Nanobody design against protein FAM102A-like

Target, protein FAM102A-like from Bilateria (possibly a single domain): MKKKRFKFQVNFSLEELSSVPFVNGIIFSKVRLLDGGGFSDISTREEVNNHRVKWNTKFCFHCKMSANASTGILDPCMCRVSVRK

Starting nanobody, numbered sequentially along the chain: QVQLQESGGGLEQPGGSLRLSCATSGVGFRVLATGWYRQAPGKQRELVATFYRRGRTSYADFVEGRFTISRDNAKNTVYLQMNGLRPEDTAVYYCHAYVEDLSTGDDYEYWGQGTQVTVSS

Predicted starting complex, target first:
Amino acid sequence: MKKKRFKFQVNFSLEELSSVPFVNGIIFSKVRLLDGGGFSDISTREEVNNHRVKWNTKFCFHCKMSANASTGILDPCMCRVSVRK
Amino acid sequence: QVQLQESGGGLEQPGGSLRLSCATSGVGFRVLATGWYRQAPGKQRELVATFYRRGRTSYADFVEGRFTISRDNAKNTVYLQMNGLRPEDTAVYYCHAYVEDLSTGDDYEYWGQGTQVTVSS
Repeated sequence: MKKKRFKFQVNFSLEELSSVPFVNGIIFSKVRLLDGGGFSDISTREEVNNHRVKWNTKFCFHCKMSANASTGILDPCMCRVSVRK
Repeated sequence: QVQLQESGGGLEQPGGSLRLSCATSGVGFRVLATGWYRQAPGKQRELVATFYRRGRTSYADFVEGRFTISRDNAKNTVYLQMNGLRPEDTAVYYCHAYVEDLSTGDDYEYWGQGTQVTVSS
């Protein structure tokens, strides 16, 4: 079965994390595209304040996805967002 | 695997300037962020400035527009231009790199050996 490939531009905004289970610390996030490309980047390091962290970091990248030519259904494309110290 | 070479510290008068350099070397990694931390005697190490992949920058509030971080991609070197130096800027400045191993996707942090910056009248 032949698959058709599509290229998407992804504009991902990482704004804030709420209900953080701790009251202090400096944390950041990593965004990694697992399928469709090699994108990887991190947010700024921001302080936890009142159980919230605000990053307001924008990521722009391309993602290549394959689809079944007969059905048009896209294969899954995974992106991992991890919160790190 | 990743090596950091710092330079540019020294003794300066208040109001003076210094430029710190941090060169990274090694293969098989992607640098996601490079920056400086500083530590004065008896104090905790604190973040000064960071240069992120694709050119974003951030600065600690105490920098107050006096320092500028930049990168020369051809030399794999990040610079901290420190203007308007004050006695409270006296500290050891450590280059810090946050990197991703391209083969495993694992992240690592690397620290330089530190360079002394002293500001006194």

All structures here were modelled, and effects on binding were predicted from those models rather than measured.

1. The first mutant combined A33N and Y52F. Ala33 in CDR1 grazed target Ile42, while Tyr52 in CDR2 lay against target Ile42 and Thr44. Relative to the starting baseline, predicted binding fell sharply. No reliable pose emerged, so the cost of a larger, polar residue at 33 could not be separated from that of losing the tyrosine hydroxyl.

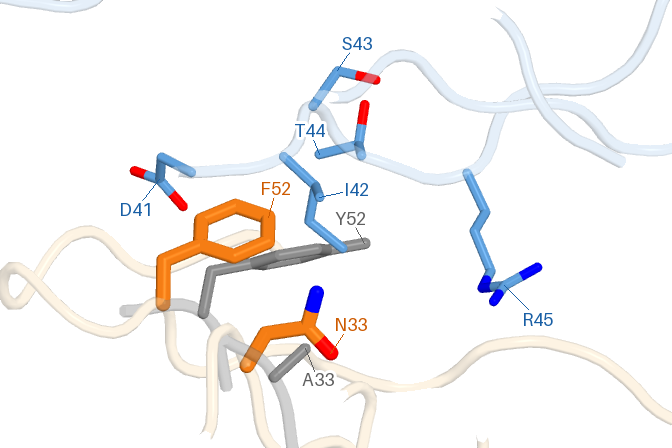
Y52F and A33N beside target Asp41 to Arg45, with old side chains gray, new ones orange and target residues blue. Dashes in these pictures mark polar contacts in a single prediction; the discussion ignores those that don't recur across predictions.

2. Two changes, A33K and S58N, replaced residues that only brushed the target, Ala33 at Ile42 and CDR2's Ser58 at Thr44. The predicted outcome was a steep decline. The binding mode was unresolved, though a long, charged lysine may have fitted poorly beside the hydrophobic target Ile42.

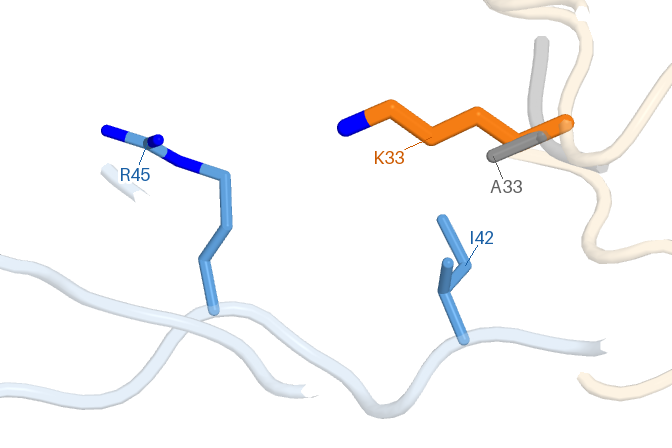
A33K with target Ile42 and Arg45.

3. Y52N removed the ring lying on target Ile42 and Thr44, and E100L removed a CDR3 glutamate that formed a salt bridge with target Lys30 and a hydrogen bond with target Ser40. Incorporating both greatly reduced predicted affinity. The complex could not be modelled convincingly. Lost packing, lost charge pairing or both could have been responsible.

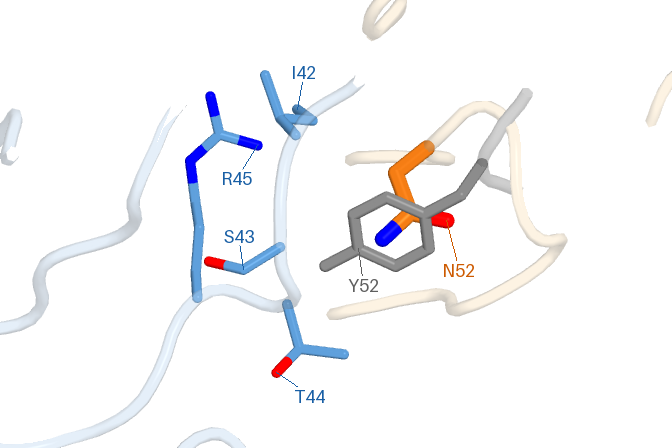
Y52N with target Ile42 to Arg45.

4. A33D was paired with Y98N. Ala33 sat at the edge of target Ile42; Tyr98 in CDR3 rested on target Phe28 and Ile42 and hydrogen-bonded to target Arg84. The target was expected to find this mutant a looser partner. Its pose was uncertain, but both changes plausibly put polar groups where hydrophobic ones suited the surface.

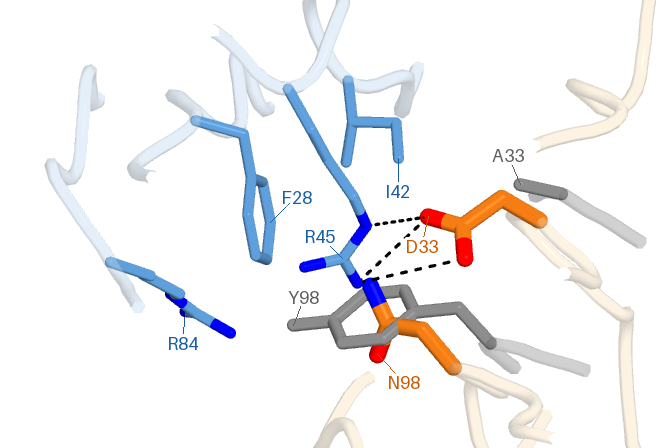
Y98N and A33D with target Phe28, Ile42, Arg45 and Arg84.

5. This mutant carried R30K, L32I and D107N. In CDR1, Arg30 hydrogen-bonded to the target Gly38 backbone and Leu32 touched target Ile42; in CDR3, Asp107 formed salt bridges with target Lys30 and Arg84. Together the changes weakened predicted binding severely, leaving no dependable pose. Neutralizing an acid between two positive charges was a likely cause, though not tested alone.

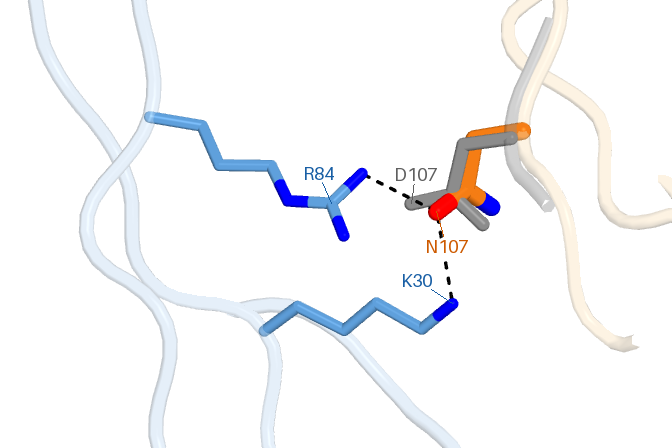
D107N with target Lys30 and Arg84.

6. R30Y, Y52F and Y98I were made together. Arg30 had bonded to the target Gly38 backbone, and the tyrosines had flanked target Ile42, with Tyr98 also reaching target Phe28 and Arg84. The computed result was a large decline, with no clear placement on the target. Keeping positions 52 and 98 hydrophobic was apparently insufficient in this combination.

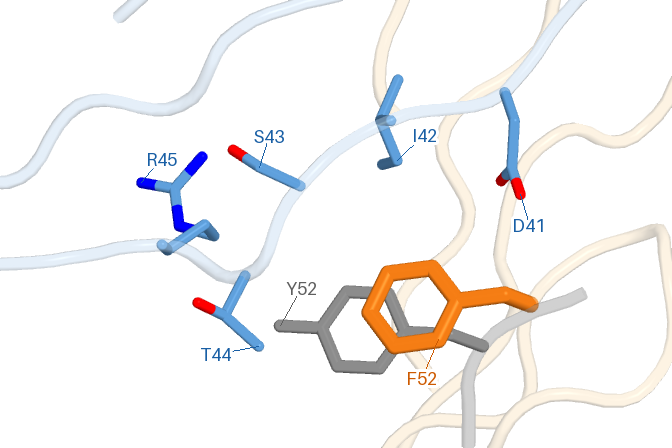
Y52F with target Asp41 to Arg45.

7. Y52L, Y98W and D107S replaced both tyrosines around target Ile42 and the aspartate paired with target Lys30 and Arg84. Incorporating them cut predicted affinity drastically. No trustworthy pose was obtained. Tryptophan could have crowded the site, while serine offered the basic residues no countercharge.

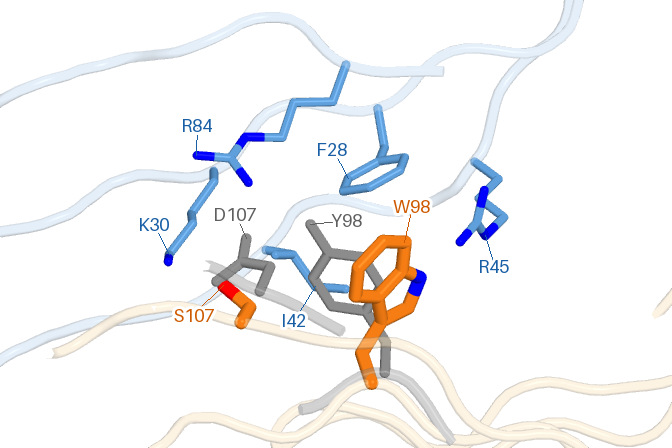
Y98W and D107S laid onto the earlier design's pose, with target Phe28, Lys30, Ile42, Arg45 and Arg84.

8. R30P and Y52S exchanged the arginine bonded to target Gly38 and the ring on target Ile42 and Thr44. The mutant was predicted to be a far looser partner, and its position was ill defined. Proline cannot donate that hydrogen bond, and serine was probably too small to cover the same surface.

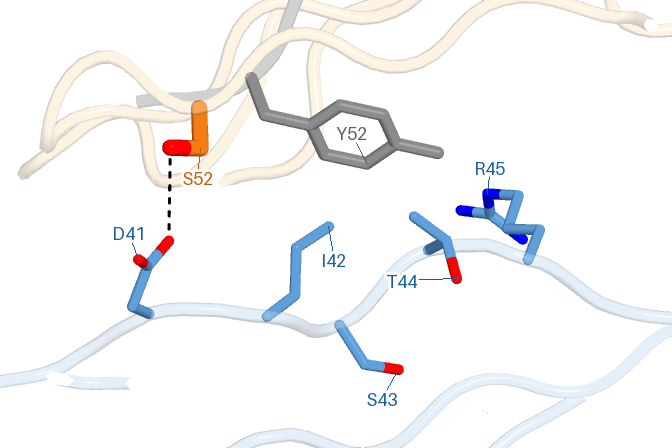
Y52S with target Asp41 to Arg45.

9. V99A and G105K both lay in CDR3. Val99 had no stable contact with the target, and Gly105 hydrogen-bonded through its backbone to target Lys30. The pair improved predicted binding and became the baseline. Lys105 kept the backbone bond and leaned on target Arg32, binder Arg56 gained contact with target Thr57, and Ala99 stayed clear. The added packing may have outweighed the meeting of like charges, although V99A could have helped indirectly.

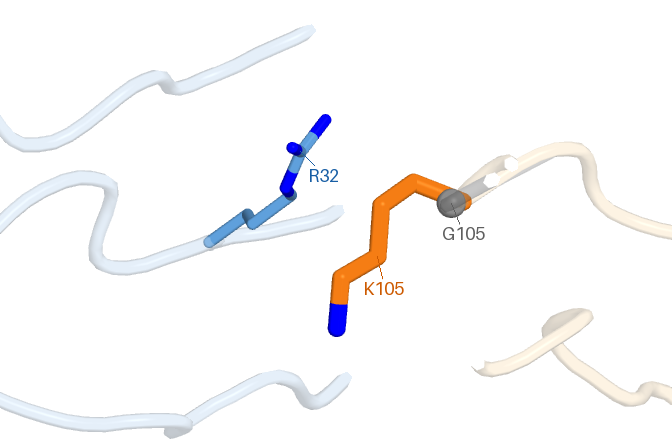
G105K with target Arg32.

10. The next changes were Y52S and D107G. Tyr52 now spanned target Ile42, Ser43 and Thr44, and Asp107 still paired with target Lys30 and Arg84. The predicted outcome was a major decline, without a credible pose. Shrinking both side chains presumably removed support from two parts of the interface.

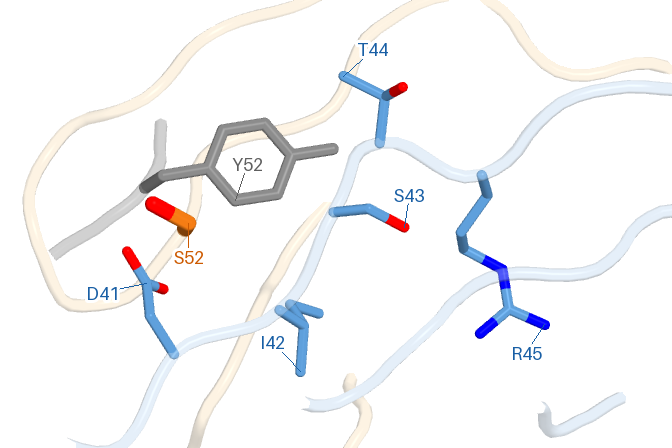
Y52S with target Asp41 to Arg45.

11. Y52H and Y98E replaced the tyrosine along target Ile42 to Thr44 and the one touching target Phe28, Ile42 and Arg84. Incorporating them lowered predicted affinity heavily. The models gave no firm arrangement. Glutamate might have attracted target Arg84, but was probably a poor cover for its hydrophobic neighbours.

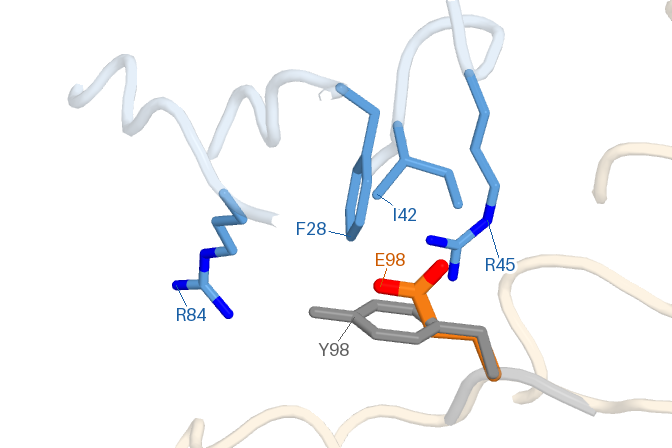
Y98E laid onto the earlier design's pose, with target Phe28, Ile42, Arg45 and Arg84.

12. K105H came with E109D. Lys105 touched target Arg32 and made a backbone bond to target Lys30, while Glu109 in CDR3 formed a salt bridge with target Arg45. The target was predicted to find this a tighter partner, and both changes were kept. His105 lost the backbone bond but both packed against and hydrogen-bonded to target Arg32; the shorter Asp109 only grazed target Arg45. Binder Arg30 and Tyr52 gained hydrogen bonds to target Ser40 and the Arg45 backbone, respectively, while Leu32 left target Ser40. A mostly neutral histidine plausibly suited an arginine neighbour better than lysine had.

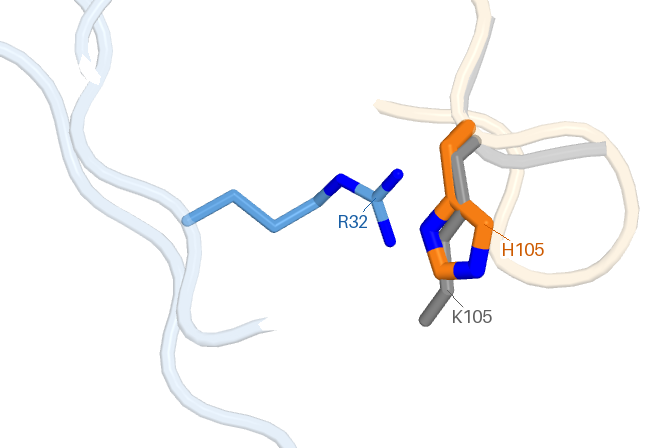
K105H with target Arg32.

13. A33G removed the methyl near target Ile42, and Y98F the hydroxyl from the ring that bonded to target Arg84. Relative to the baseline, this reduced predicted binding. Phe98 still lay on target Phe28 and Ile42 but lost the hydrogen bond, and Gly33 made no lasting contact. Nearby packing also shifted, with binder Arg54 replacing Arg53 against target Asp41. The hydroxyl, the methyl or both seemed to matter.

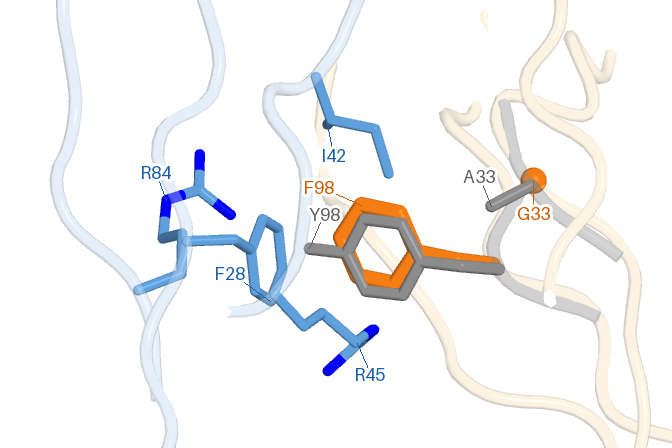
Y98F and A33G with target Phe28, Ile42, Arg45 and Arg84.

14. H96W and D107E altered CDR3, where His96 skimmed target Arg45 and Asp107 bridged target Lys30 and Arg84. The modelled outcome was a steep decline, with no settled pose. Since the negative charge remained, glutamate's extra length or tryptophan's bulk may have spoiled the fit.

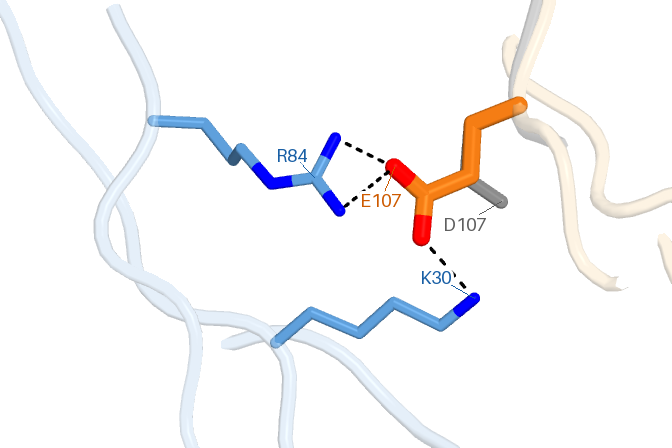
D107E with target Lys30 and Arg84.

15. R30K, R53K and R54S replaced three arginines. Arg30 bonded to target Ser40 and the Gly38 backbone; in CDR2, Arg53 lay on target Asp41, and Arg54 brushed it and several neighbours, including target Lys58. Incorporating the changes boosted predicted affinity, giving a new baseline. Binder Lys30 kept both bonds, Lys53 moved off the target, and Ser54 hydrogen-bonded to target Asp41. Ala33 took over from Leu32 against target Ile42, and Tyr52 lost its bond to the target Arg45 backbone. A compact donor at 54 may have fitted better than a loosely placed arginine.

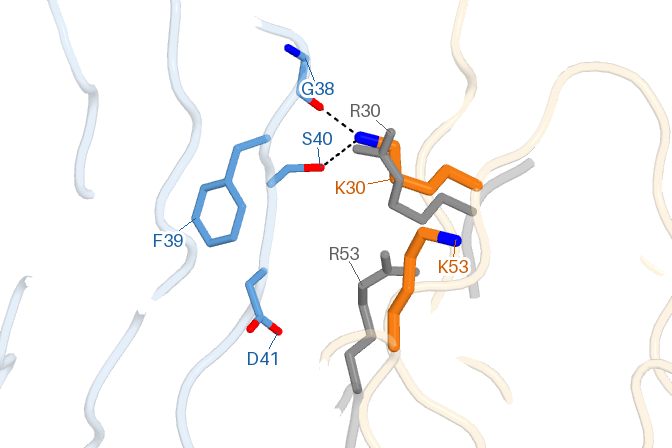
R30K and R53K with target Gly38 to Asp41.

16. K30R restored arginine where binder Lys30 bonded to target Gly38 and Ser40, and S103R replaced a CDR3 serine lacking steady contacts. The target was expected to find this an essentially unchanged partner, so the baseline stood. Arg30 made the same bonds, Arg103 stayed unengaged, and His105 gained a backbone bond to target Lys30. Either basic residue apparently served at binder position 30, suggesting that the previous gain came from CDR2.

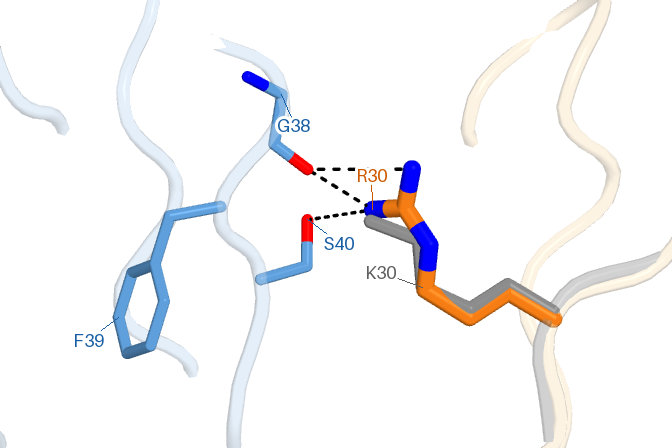
K30R with target Gly38, Phe39 and Ser40.

17. L32Y and Y52D replaced Leu32, now against target Ser40, and the ring along target Ile42 to Thr44. Predicted binding dropped greatly. Tyr32 hydrogen-bonded to target Lys30 and Ser40 and spread over Asp41 and Ile42, and binder Lys53 paired with target Asp41, but Asp52 scarcely reached the target. Binder Lys30, Ala33 and Glu100 lost their respective contacts with target Gly38, Ile42 and Ser40. The new contacts apparently could not offset the missing ring and displaced neighbours.

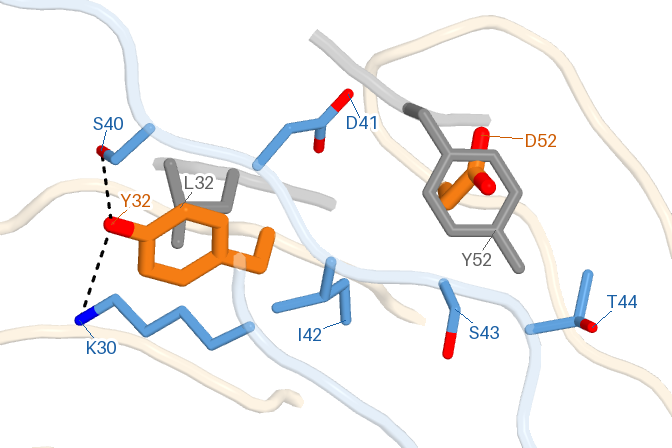
L32Y and Y52D with target Lys30 and Ser40 to Thr44.

18. R56I was combined with Y98L. Arg56 in CDR2 formed a salt bridge with target Asp41, bonded to the Ile42 backbone and touched Thr57; Tyr98 engaged target Phe28, Ile42 and Arg84. The predicted outcome was a decline. Ile56 met only target Thr44 and Leu98 only target Phe28, and Asp109 lost a salt bridge it had regained with target Arg45. Despite some new contacts nearby, aliphatic side chains probably could not replace the polar interactions.

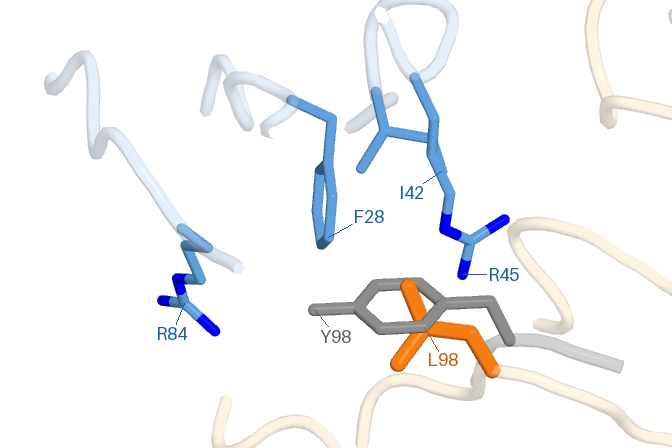
Y98L with target Phe28, Ile42, Arg45 and Arg84.

The best design was mutant 15, carrying R30K, R53K, R54S, V99A, G105H and E109D relative to the start. It was predicted to bind far better than the starting nanobody, with a confidently modelled interface.

Final sequence: QVQLQESGGGLEQPGGSLRLSCATSGVGFKVLATGWYRQAPGKQRELVATFYKSGRTSYADFVEGRFTISRDNAKNTVYLQMNGLRPEDTAVYYCHAYAEDLSTHDDYDYWGQGTQVTVSS

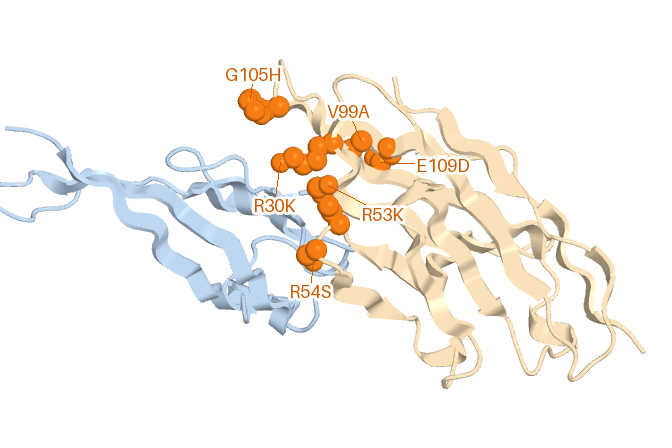
The final complex, with the target pale blue, the binder pale orange and side chains differing from the start as orange spheres.

The predictions favored surrounding target Ile42 with binder Tyr52, Tyr98 and a small Ala33, with Tyr98 also covering target Phe28 and bonding to Arg84. The target's basic residues were best met by acids: Glu100 at target Lys30, Asp107 at target Lys30 and Arg84, and Asp109 at target Arg45, which also bonded to framework Tyr37. Target Asp41 suited binder Arg56 and Ser54, target Arg32 suited His105, and target Gly38 and Ser40 accepted lysine or arginine at binder position 30.

The predictions argued against replacing either of Tyr52 and Tyr98, altering Asp107 or Ala33, or putting hydrophobic residues at binder positions 56 and 100. Because changes always came in groups, these preferences remained inferences, best supported at 33, 52, 98 and 107, where every mutant tried fared worse.